Side-chain replacements in a minibinder for a Ferrimicrobium acetyltransferase

The target was an acetyltransferase (GNAT) family protein from Ferrimicrobium.

Target sequence: MTIRTYAVDRTPPDFHDWIPEISPEERLVVAYYNDIPAGLIRFTARAPEAEVTFHFVQPELRDLGIGEQLLEEAIAVAKRARCSAFYGWVSPGDRVAKLTYEAQGFRSDKIRVRRDIEL

Starting minibinder: MSPETRRKLKAANERFLAKLDILKKRHERNLARVAGDREESRKLDRAHKKNLYEALARLRQEKAEILKAAQ

The predicted pose of the binder on its target:
Amino acid sequence: MTIRTYAVDRTPPDFHDWIPEISPEERLVVAYYNDIPAGLIRFTARAPEAEVTFHFVQPELRDLGIGEQLLEEAIAVAKRARCSAFYGWVSPGDRVAKLTYEAQGFRSDKIRVRRDIEL
Amino acid sequence: MSPETRRKLKAANERFLAKLDILKKRHERNLARVAGDREESRKLDRAHKKNLYEALARLRQEKAEILKAAQ
């Protein structure tokens, strides 16, 4: 099988360059593509809510469904943790990330607005 | 980015993905030849991992050269 995802309780050595370790309140799912480390998703899952805190797929392995599969596994973890909502974050103009979330059933619900204050 | 540069980068990536498939199939054949020998299997696993990382490193180098040439 081409893509394999694993929910883990500590960062495997192959993924240390991206996330050297996670804190006790964090959850991690990692992915391999044909045995090469391909990406990961880090999130919190404290009922009733889960929230993505980091989501990355190697550029060379994008558009292969890896990002979506990482989210799918993270959602399964959150469901087992009794979360009824899962939040993710997309920068304005990041159409690829937005489409990845939408493919997994996410919908926008609020827009964060920002003003810089000159000090 | 020019369409030509984009095509070259995509082609390099496609060759890399095909290489990963070849390496996976080779590794499966090699493991079958030593089935049941845990020490030999671990040696093959280490060699396979090295081959995967080398293939990724070569792709990254090729992409860097493609981008440099497009400067």
């Amino acid at each position: 099988m081409t893509i394999r995802t694993y929910a883990v309780d500590r960062t495997p050595p192959d993924f240390h360059d991206w996330i050297p370790e996670i804190s006790p309140e964090e959850r991690l799912v990692v992915a391999y593509y044909n045995d090469i480390p391909a990406g990961l998703i880090r999130f919190t899952a404290r009922a009733p809510e889960a929230e993505v805190t980091f989501h990355f797929v190697q550029p060379e392995l994008r558009d292969l469904g890896i990002g979506e599969q990482l989210l799918e596994e993270a959602i399964a973890v959150a469901k087992r943790a009794r979360c009824s909502a899962f939040y993710g974050w997309v920068s304005p103009g990041d159409r690829v990330a937005k489409l990845t979330y939408e493919a997994q059933g996410f919908r926008s619900d609020k827009i964060r607005v920002r003003r810089d204050i000159e000090l | 980015m020019s369409p030509e540069t984009r095509r070259k980068l995509k082609a390099a990536n496609e060759r890399f993905l095909a290489k990963l498939d070849i390496l996976k199939k080779r590794h499966e054949r090699n493991l079958a030849r030593v089935a049941g020998d845990r020490e030999e299997s671990r040696k093959l696993d280490r060699a396979h991992k090295k081959n995967l990382y080398e293939a990724l490193a070569r792709l990254r180098q090729e992409k860097a050269e493609i981008l440099k040439a497009a400067q």

Every structure and outcome described here is a computed prediction, not a laboratory measurement.

The first variant was Lys24Asn + Arg60Asn. On the binder's first helix, Lys24 formed a salt bridge with target Asp35; on its second, Arg60 formed one with target Glu60 and hydrogen-bonded to target Gln58. With these replacements in the binder, predicted affinity fell sharply. The variant could not be placed reliably on the target, probably because short, neutral asparagines cannot sustain salt bridges. The starting design remained the parent, the best design so far.

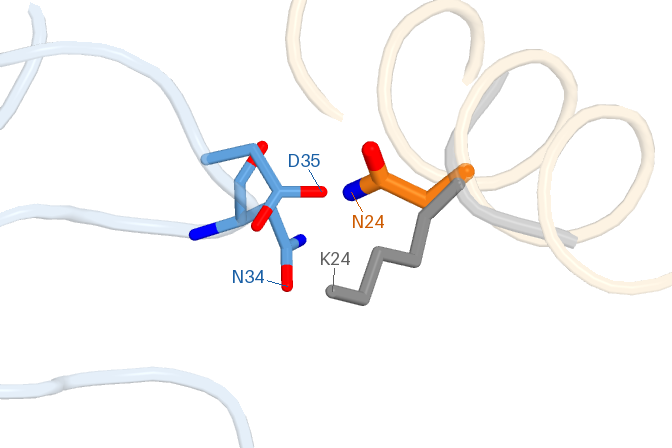
Lys24Asn overlaid on the parent's pose near target Asn34 and Asp35, with the old side chain gray, the new one orange and target residues blue. Here and below, any dashes link polar atoms that lie close in one sampled model; the text follows the consensus of the predictions, so the two can differ.

Leu20Ala + Leu52Val shortened a leucine on each helix. Leu20 rested against target Tyr33, and Leu52 against target Asp35. The modelled complex seemed far more loosely bound, with no dependable arrangement. Lost nonpolar contact was a plausible cause, though neither replacement could be singled out.

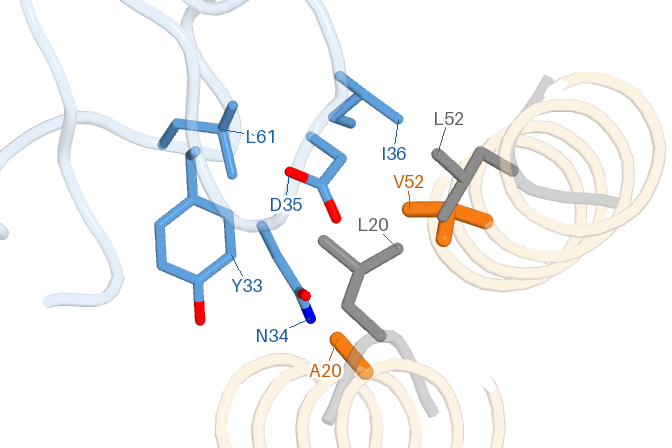
Leu20Ala + Leu52Val with target Tyr33, Asn34, Asp35 and Ile36.

Lys49Phe + Leu56Ile altered the second helix, where Lys49 formed a salt bridge with target Asp14 and Leu56 lay against target Ile36 and Glu60. In silico, this looked like a major downgrade, and its position on the target was uncertain. Either the missing charge or isoleucine's branching close to the backbone could have been responsible.

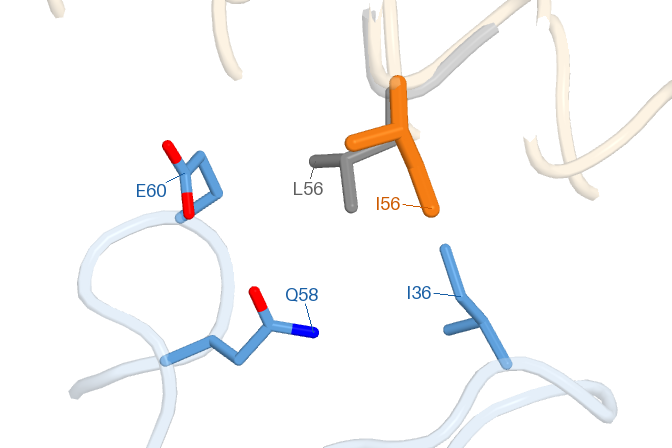
Leu56Ile overlaid on the parent's pose near target Ile36, Gln58 and Glu60.

Lys49Phe was then tried alone, replacing only the partner of target Asp14. All told, this variant was predicted to bind much more weakly. No credible complex emerged, so this replacement was enough to do the damage. An aromatic ring probably could not stand in for a positive charge beside a carboxylate.

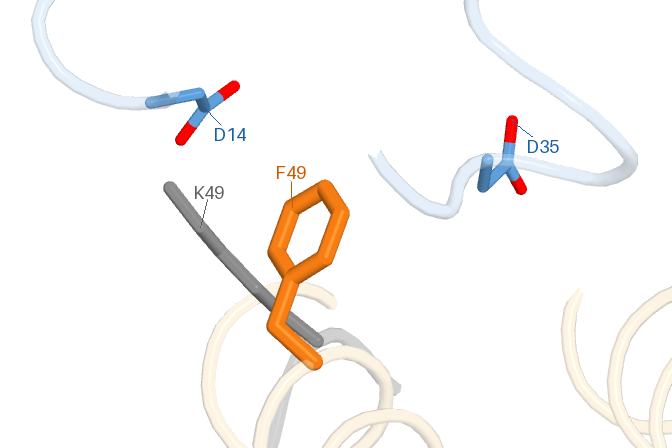
Lys49Phe with target Asp14 and Asp35.

Lys24Glu + Lys49Phe changed the lysines paired with target Asp35 and Asp14. The binder was now expected to engage the target far less readily, and its placement was unresolved. Glutamate might repel target Asp35, but Lys49Phe alone could account for the result.

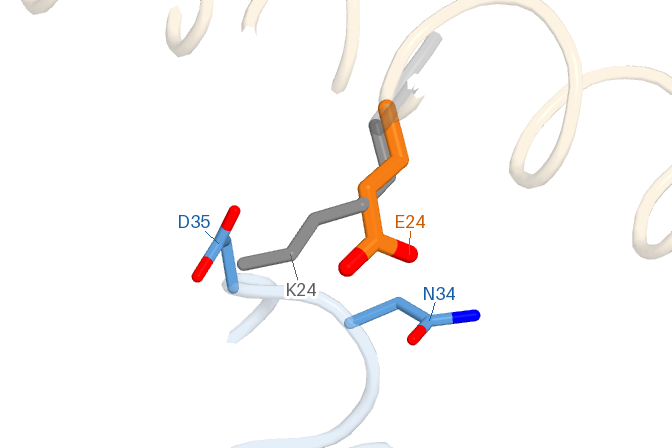
Lys24Glu overlaid on the parent's pose near target Asn34 and Asp35.

Leu17Met + Arg60Thr came next. Leu17, on the first helix, touched target Leu64, while Arg60 reached target Gln58 and Glu60. When both went into the binder, computed affinity dropped steeply, leaving no trustworthy structure. Threonine, like asparagine earlier, lacked arginine's charge and reach, although methionine may also have contributed.

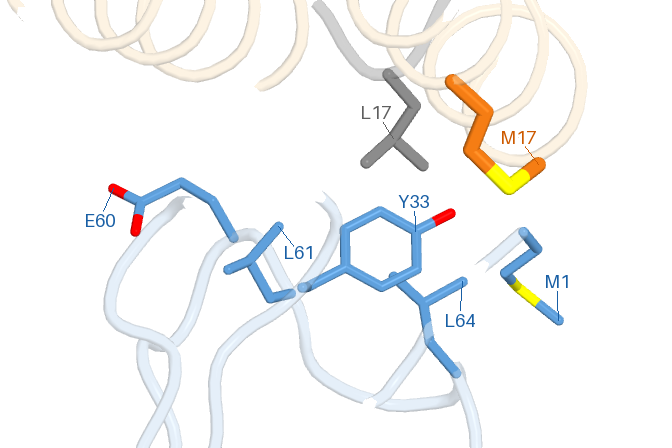
Leu17Met with target Tyr33, Glu60, Leu61 and Leu64.

Phe16Leu + Leu59Met involved both helices. Phe16 only grazed target Ile36, Glu60 and Leu61, and Leu59 leaned on target Glu60. The predicted complex seemed much looser and had no well-defined geometry. Losing the broad ring or exchanging leucine for a more flexible chain may have spoiled the fit around that glutamate.

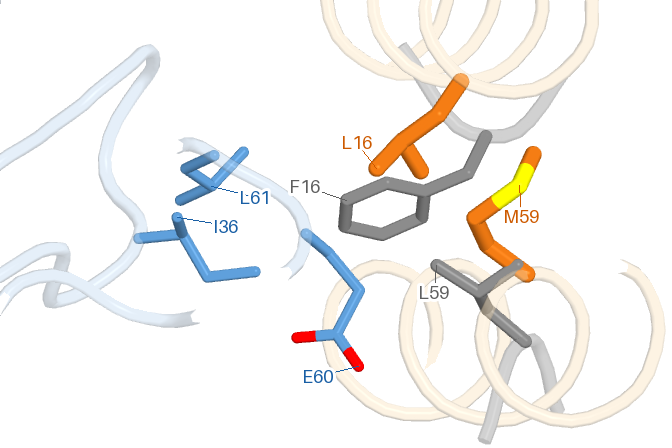
Phe16Leu + Leu59Met with target Ile36, Glu60 and Leu61.

Glu14Arg + Leu52Ala reversed a charge on the first helix and trimmed the second. The binder's Glu14 had no lasting contact with the target, while Leu52 met target Asp35. Checked in silico, the pair looked like an upgrade and became the parent. Arg14 also made no lasting contact, but Ala52 now sat against target Ile36. The small methyl group may have let the helix settle closer, though a longer-range benefit from arginine's charge was also possible.

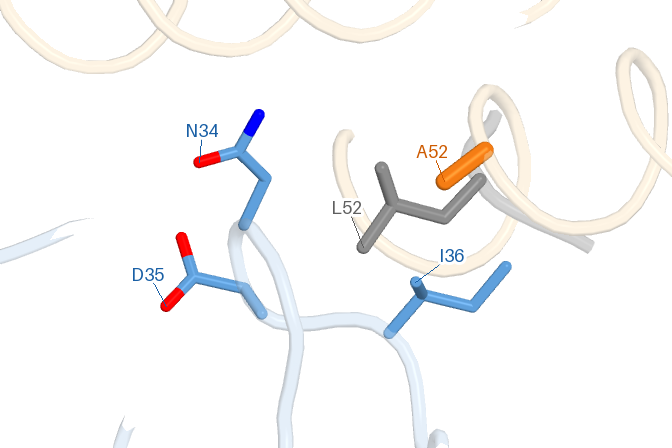
Leu52Ala with target Asn34, Asp35 and Ile36.

Phe16Ile + Lys49Met was built on this new parent, in which Phe16 brushed target Glu60 and Leu61 and Lys49 still paired with target Asp14. Overall, the variant was predicted to bind far more weakly, with no convincing placement. Methionine approximates lysine's shape without its charge, so the result fitted a need for that salt bridge, but the lost ring was another candidate.

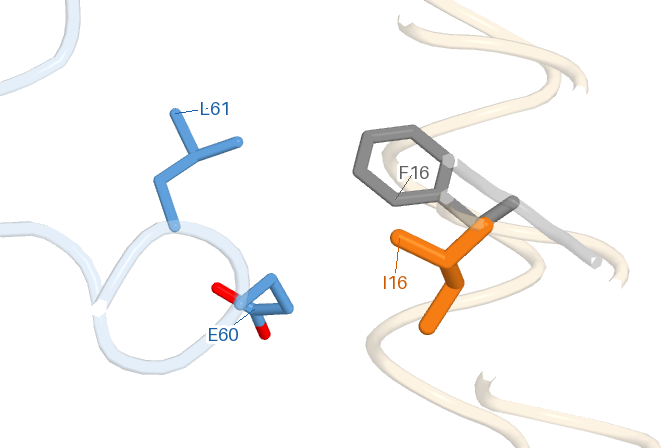
Phe16Ile overlaid on the parent's pose near target Glu60 and Leu61.

Leu56Lys + Leu59Glu put charges in place of the leucines that lay against target Glu60. The modelled binder took to the target much less readily, and its orientation was unclear. These positions may need nonpolar surface, and the new glutamate could also have repelled the target's.

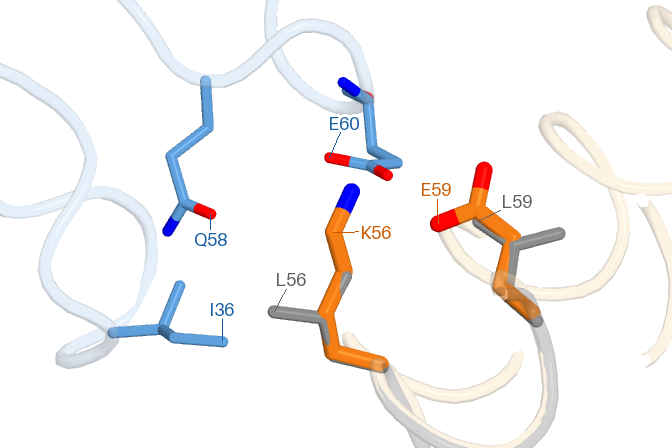
Leu56Lys + Leu59Glu overlaid on the parent's pose near target Ile36, Gln58 and Glu60.

Lys25Ala + Glu28Asp changed first-helix residues that had no consistent contact with the target. With these in the binder, predicted affinity rose, and the variant became the parent. Ala25 stayed clear of the target, and Asp28 came near target Asp35, normally an unfavorable meeting of like charges. Elsewhere, the binder's His48 gained a hydrogen bond to the backbone of target Asn34. The replaced residues' own contacts did not explain the gain, which may have come from a small shift of the helices.

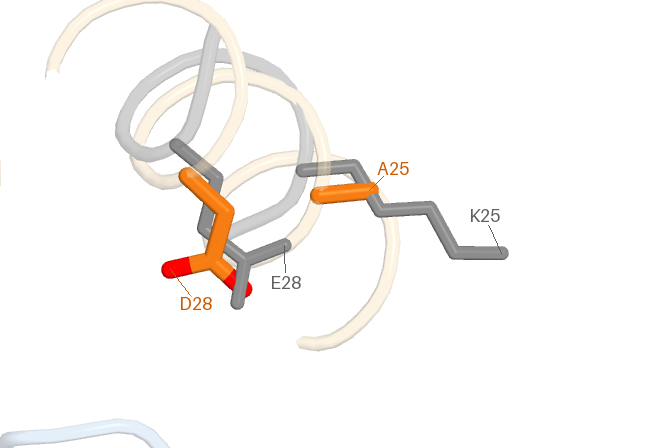
Glu28Asp + Lys25Ala, with no target residue close enough to be drawn.

Phe16Tyr added a hydroxyl to a ring that by now rested on target Glu60. The computed complex seemed more tightly bound, and this replacement was carried forward too. Tyr16 kept that contact and hydrogen-bonded to target Gln58. The backbone of binder Leu20 gained a hydrogen bond to target Asn34, binder His27 met target Asp35, and binder Lys49 settled against target Asp14. In exchange, binder Tyr53 left target Pro37, and binder Arg60 lost its hydrogen bond to target Gln58 and its close packing with target Glu60, though the salt bridge survived. Tyrosine probably suited the site because it kept the ring while offering a polar partner to the glutamine.

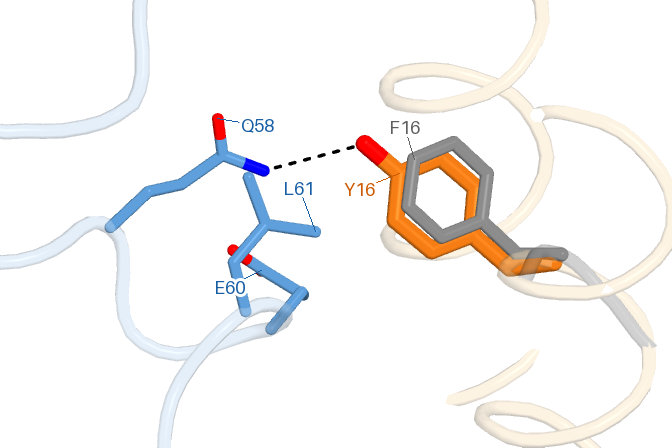
Phe16Tyr with target Gln58, Glu60 and Leu61.

Leu56Glu + Lys63Arg followed on the second helix. Leu56 now lay against target Gln58 and Glu60, and Lys63 only skimmed that glutamate. In silico, the variant looked like a severe downgrade, without a settled binding mode. A carboxylate beside target Glu60 seemed the likelier problem, since arginine preserved lysine's charge, but the two were not separated.

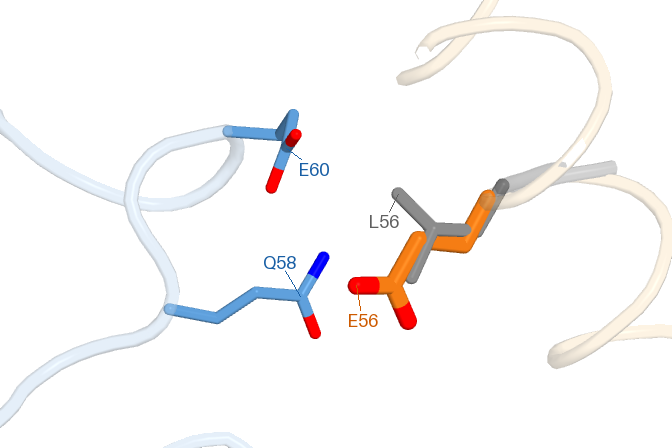
Leu56Glu overlaid on the parent's pose near target Gln58 and Glu60.

Leu59Arg changed only the other leucine resting on target Glu60. On balance, it was expected to bind much more weakly, and no reliable interface formed. Although arginine could in principle pair with glutamate, this position apparently needed leucine's compact nonpolar shape more than an opposite charge.

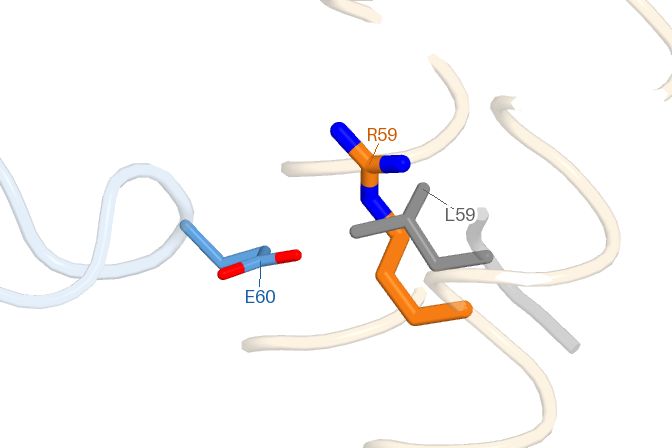
Leu59Arg with target Glu60.

Leu17Glu + Leu56Met replaced the side chains touching target Leu64 and target Gln58 and Glu60, respectively. The binder was now predicted to associate far less readily, with its docking left in doubt. A charge against target Leu64 would be costly to bury, and methionine may not have reproduced leucine's fit.

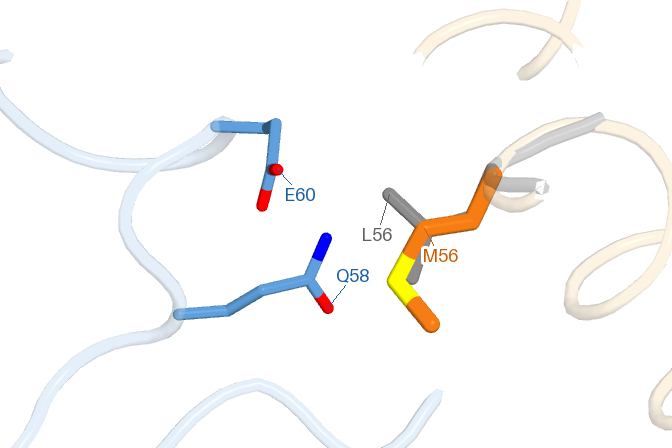
Leu56Met overlaid on the parent's pose near target Gln58 and Glu60.

Ala52Leu restored the original side chain where alanine now touched target Ile36. With leucine back in the binder, modelled affinity fell heavily and the complex could not be located with confidence. The starting design had accommodated leucine, so the revised interface had probably come to depend on the closer approach that alanine allowed.

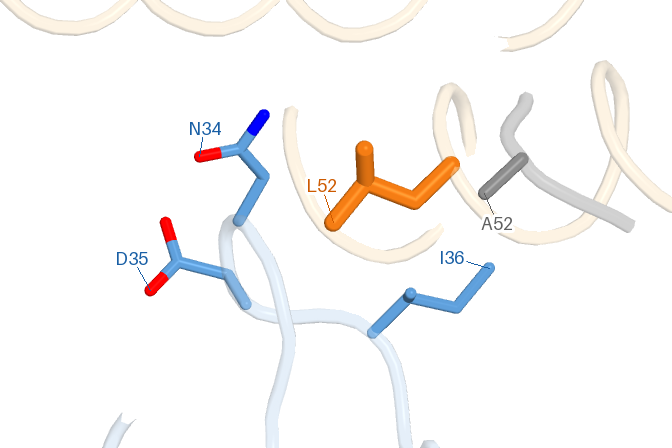
Ala52Leu with target Asn34, Asp35 and Ile36.

Leu20Met + Lys63Arg paired a change beside target Tyr33, where Leu20 also made a backbone hydrogen bond to target Asn34, with one at the fringe of target Glu60. The predicted complex seemed far looser and lacked a clear arrangement. Methionine could keep the backbone bond, so side-chain shape may have mattered, but Lys63Arg could not be ruled out.

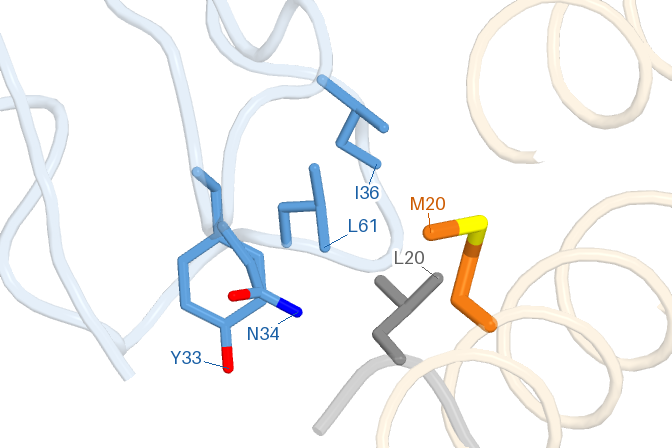
Leu20Met with target Tyr33, Asn34, Ile36 and Leu61.

Leu17Phe enlarged the side chain touching target Leu64. The calculation made it look like a substantial downgrade, with no secure fit to the target. Since phenylalanine is also hydrophobic, the site probably selected for leucine's size and shape, consistent with the earlier variants carrying methionine or glutamate there.

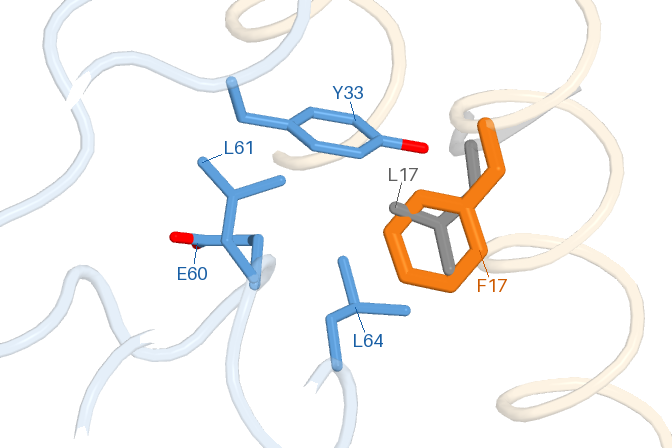
Leu17Phe with target Tyr33, Glu60, Leu61 and Leu64.

Asn13His + Leu20Trp introduced rings on the first helix. Asn13 hydrogen-bonded to the backbone of target Glu60, and Leu20 met target Tyr33 and Asn34. Taken together, the replacements were predicted to weaken binding greatly, and the variant's placement was unreliable. Histidine may have misaligned the hydrogen bond, or tryptophan may have crowded the target.

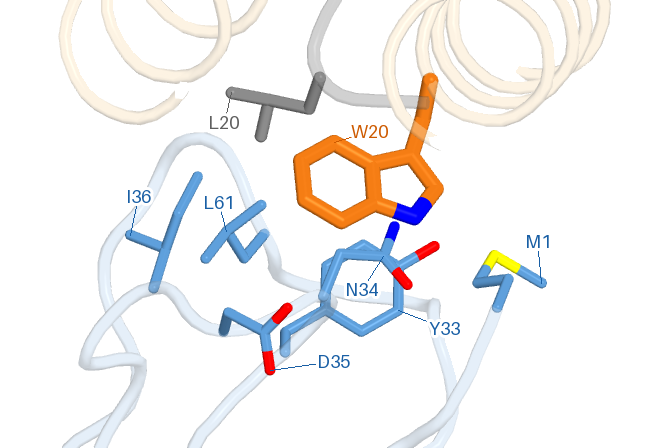
Leu20Trp with target Tyr33, Asn34, Asp35 and Ile36.

The best design overall carried Glu14Arg + Phe16Tyr + Lys25Ala + Glu28Asp + Leu52Ala. It was predicted to bind far better than the starting design, through a confidently modelled interface.

Final minibinder: MSPETRRKLKAANRRYLAKLDILKARHDRNLARVAGDREESRKLDRAHKKNAYEALARLRQEKAEILKAAQ

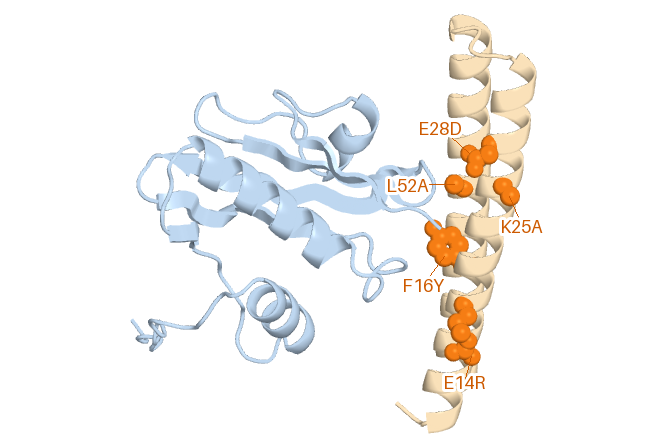
The whole final complex, with the target pale blue, the binder pale orange and the side chains that differ from the start shown as orange spheres.

The predictions favored a binder that met this target's acidic residues with long, positive side chains: Lys49 for target Asp14, Lys24 for target Asp35 and Arg60 for target Glu60. Only Lys49 was tested alone, but every variant that removed one of these charges fared badly. Polar contacts added to them, with binder Asn13 bonding to the backbone of target Glu60, and binder Asp21, His48 and the Leu20 backbone bonding to target Asn34.

Between those contacts, the predictions favored precise shapes. Binder position 16 did best with tyrosine, its ring on target Glu60 and its hydroxyl available to target Gln58. Position 52 did best with a small alanine against target Ile36. Leucine was preferred at position 17 against target Leu64, at 20 against target Tyr33, and at 56 and 59 against target Glu60, although the evidence for 20 and 56 came only from paired replacements.

The changes to avoid, by these predictions, were removing the salt bridges, losing the ring at position 16, adding bulk at 17 or 52, and putting charges in place of the interface leucines, even a charge opposite to that of the neighboring target residue.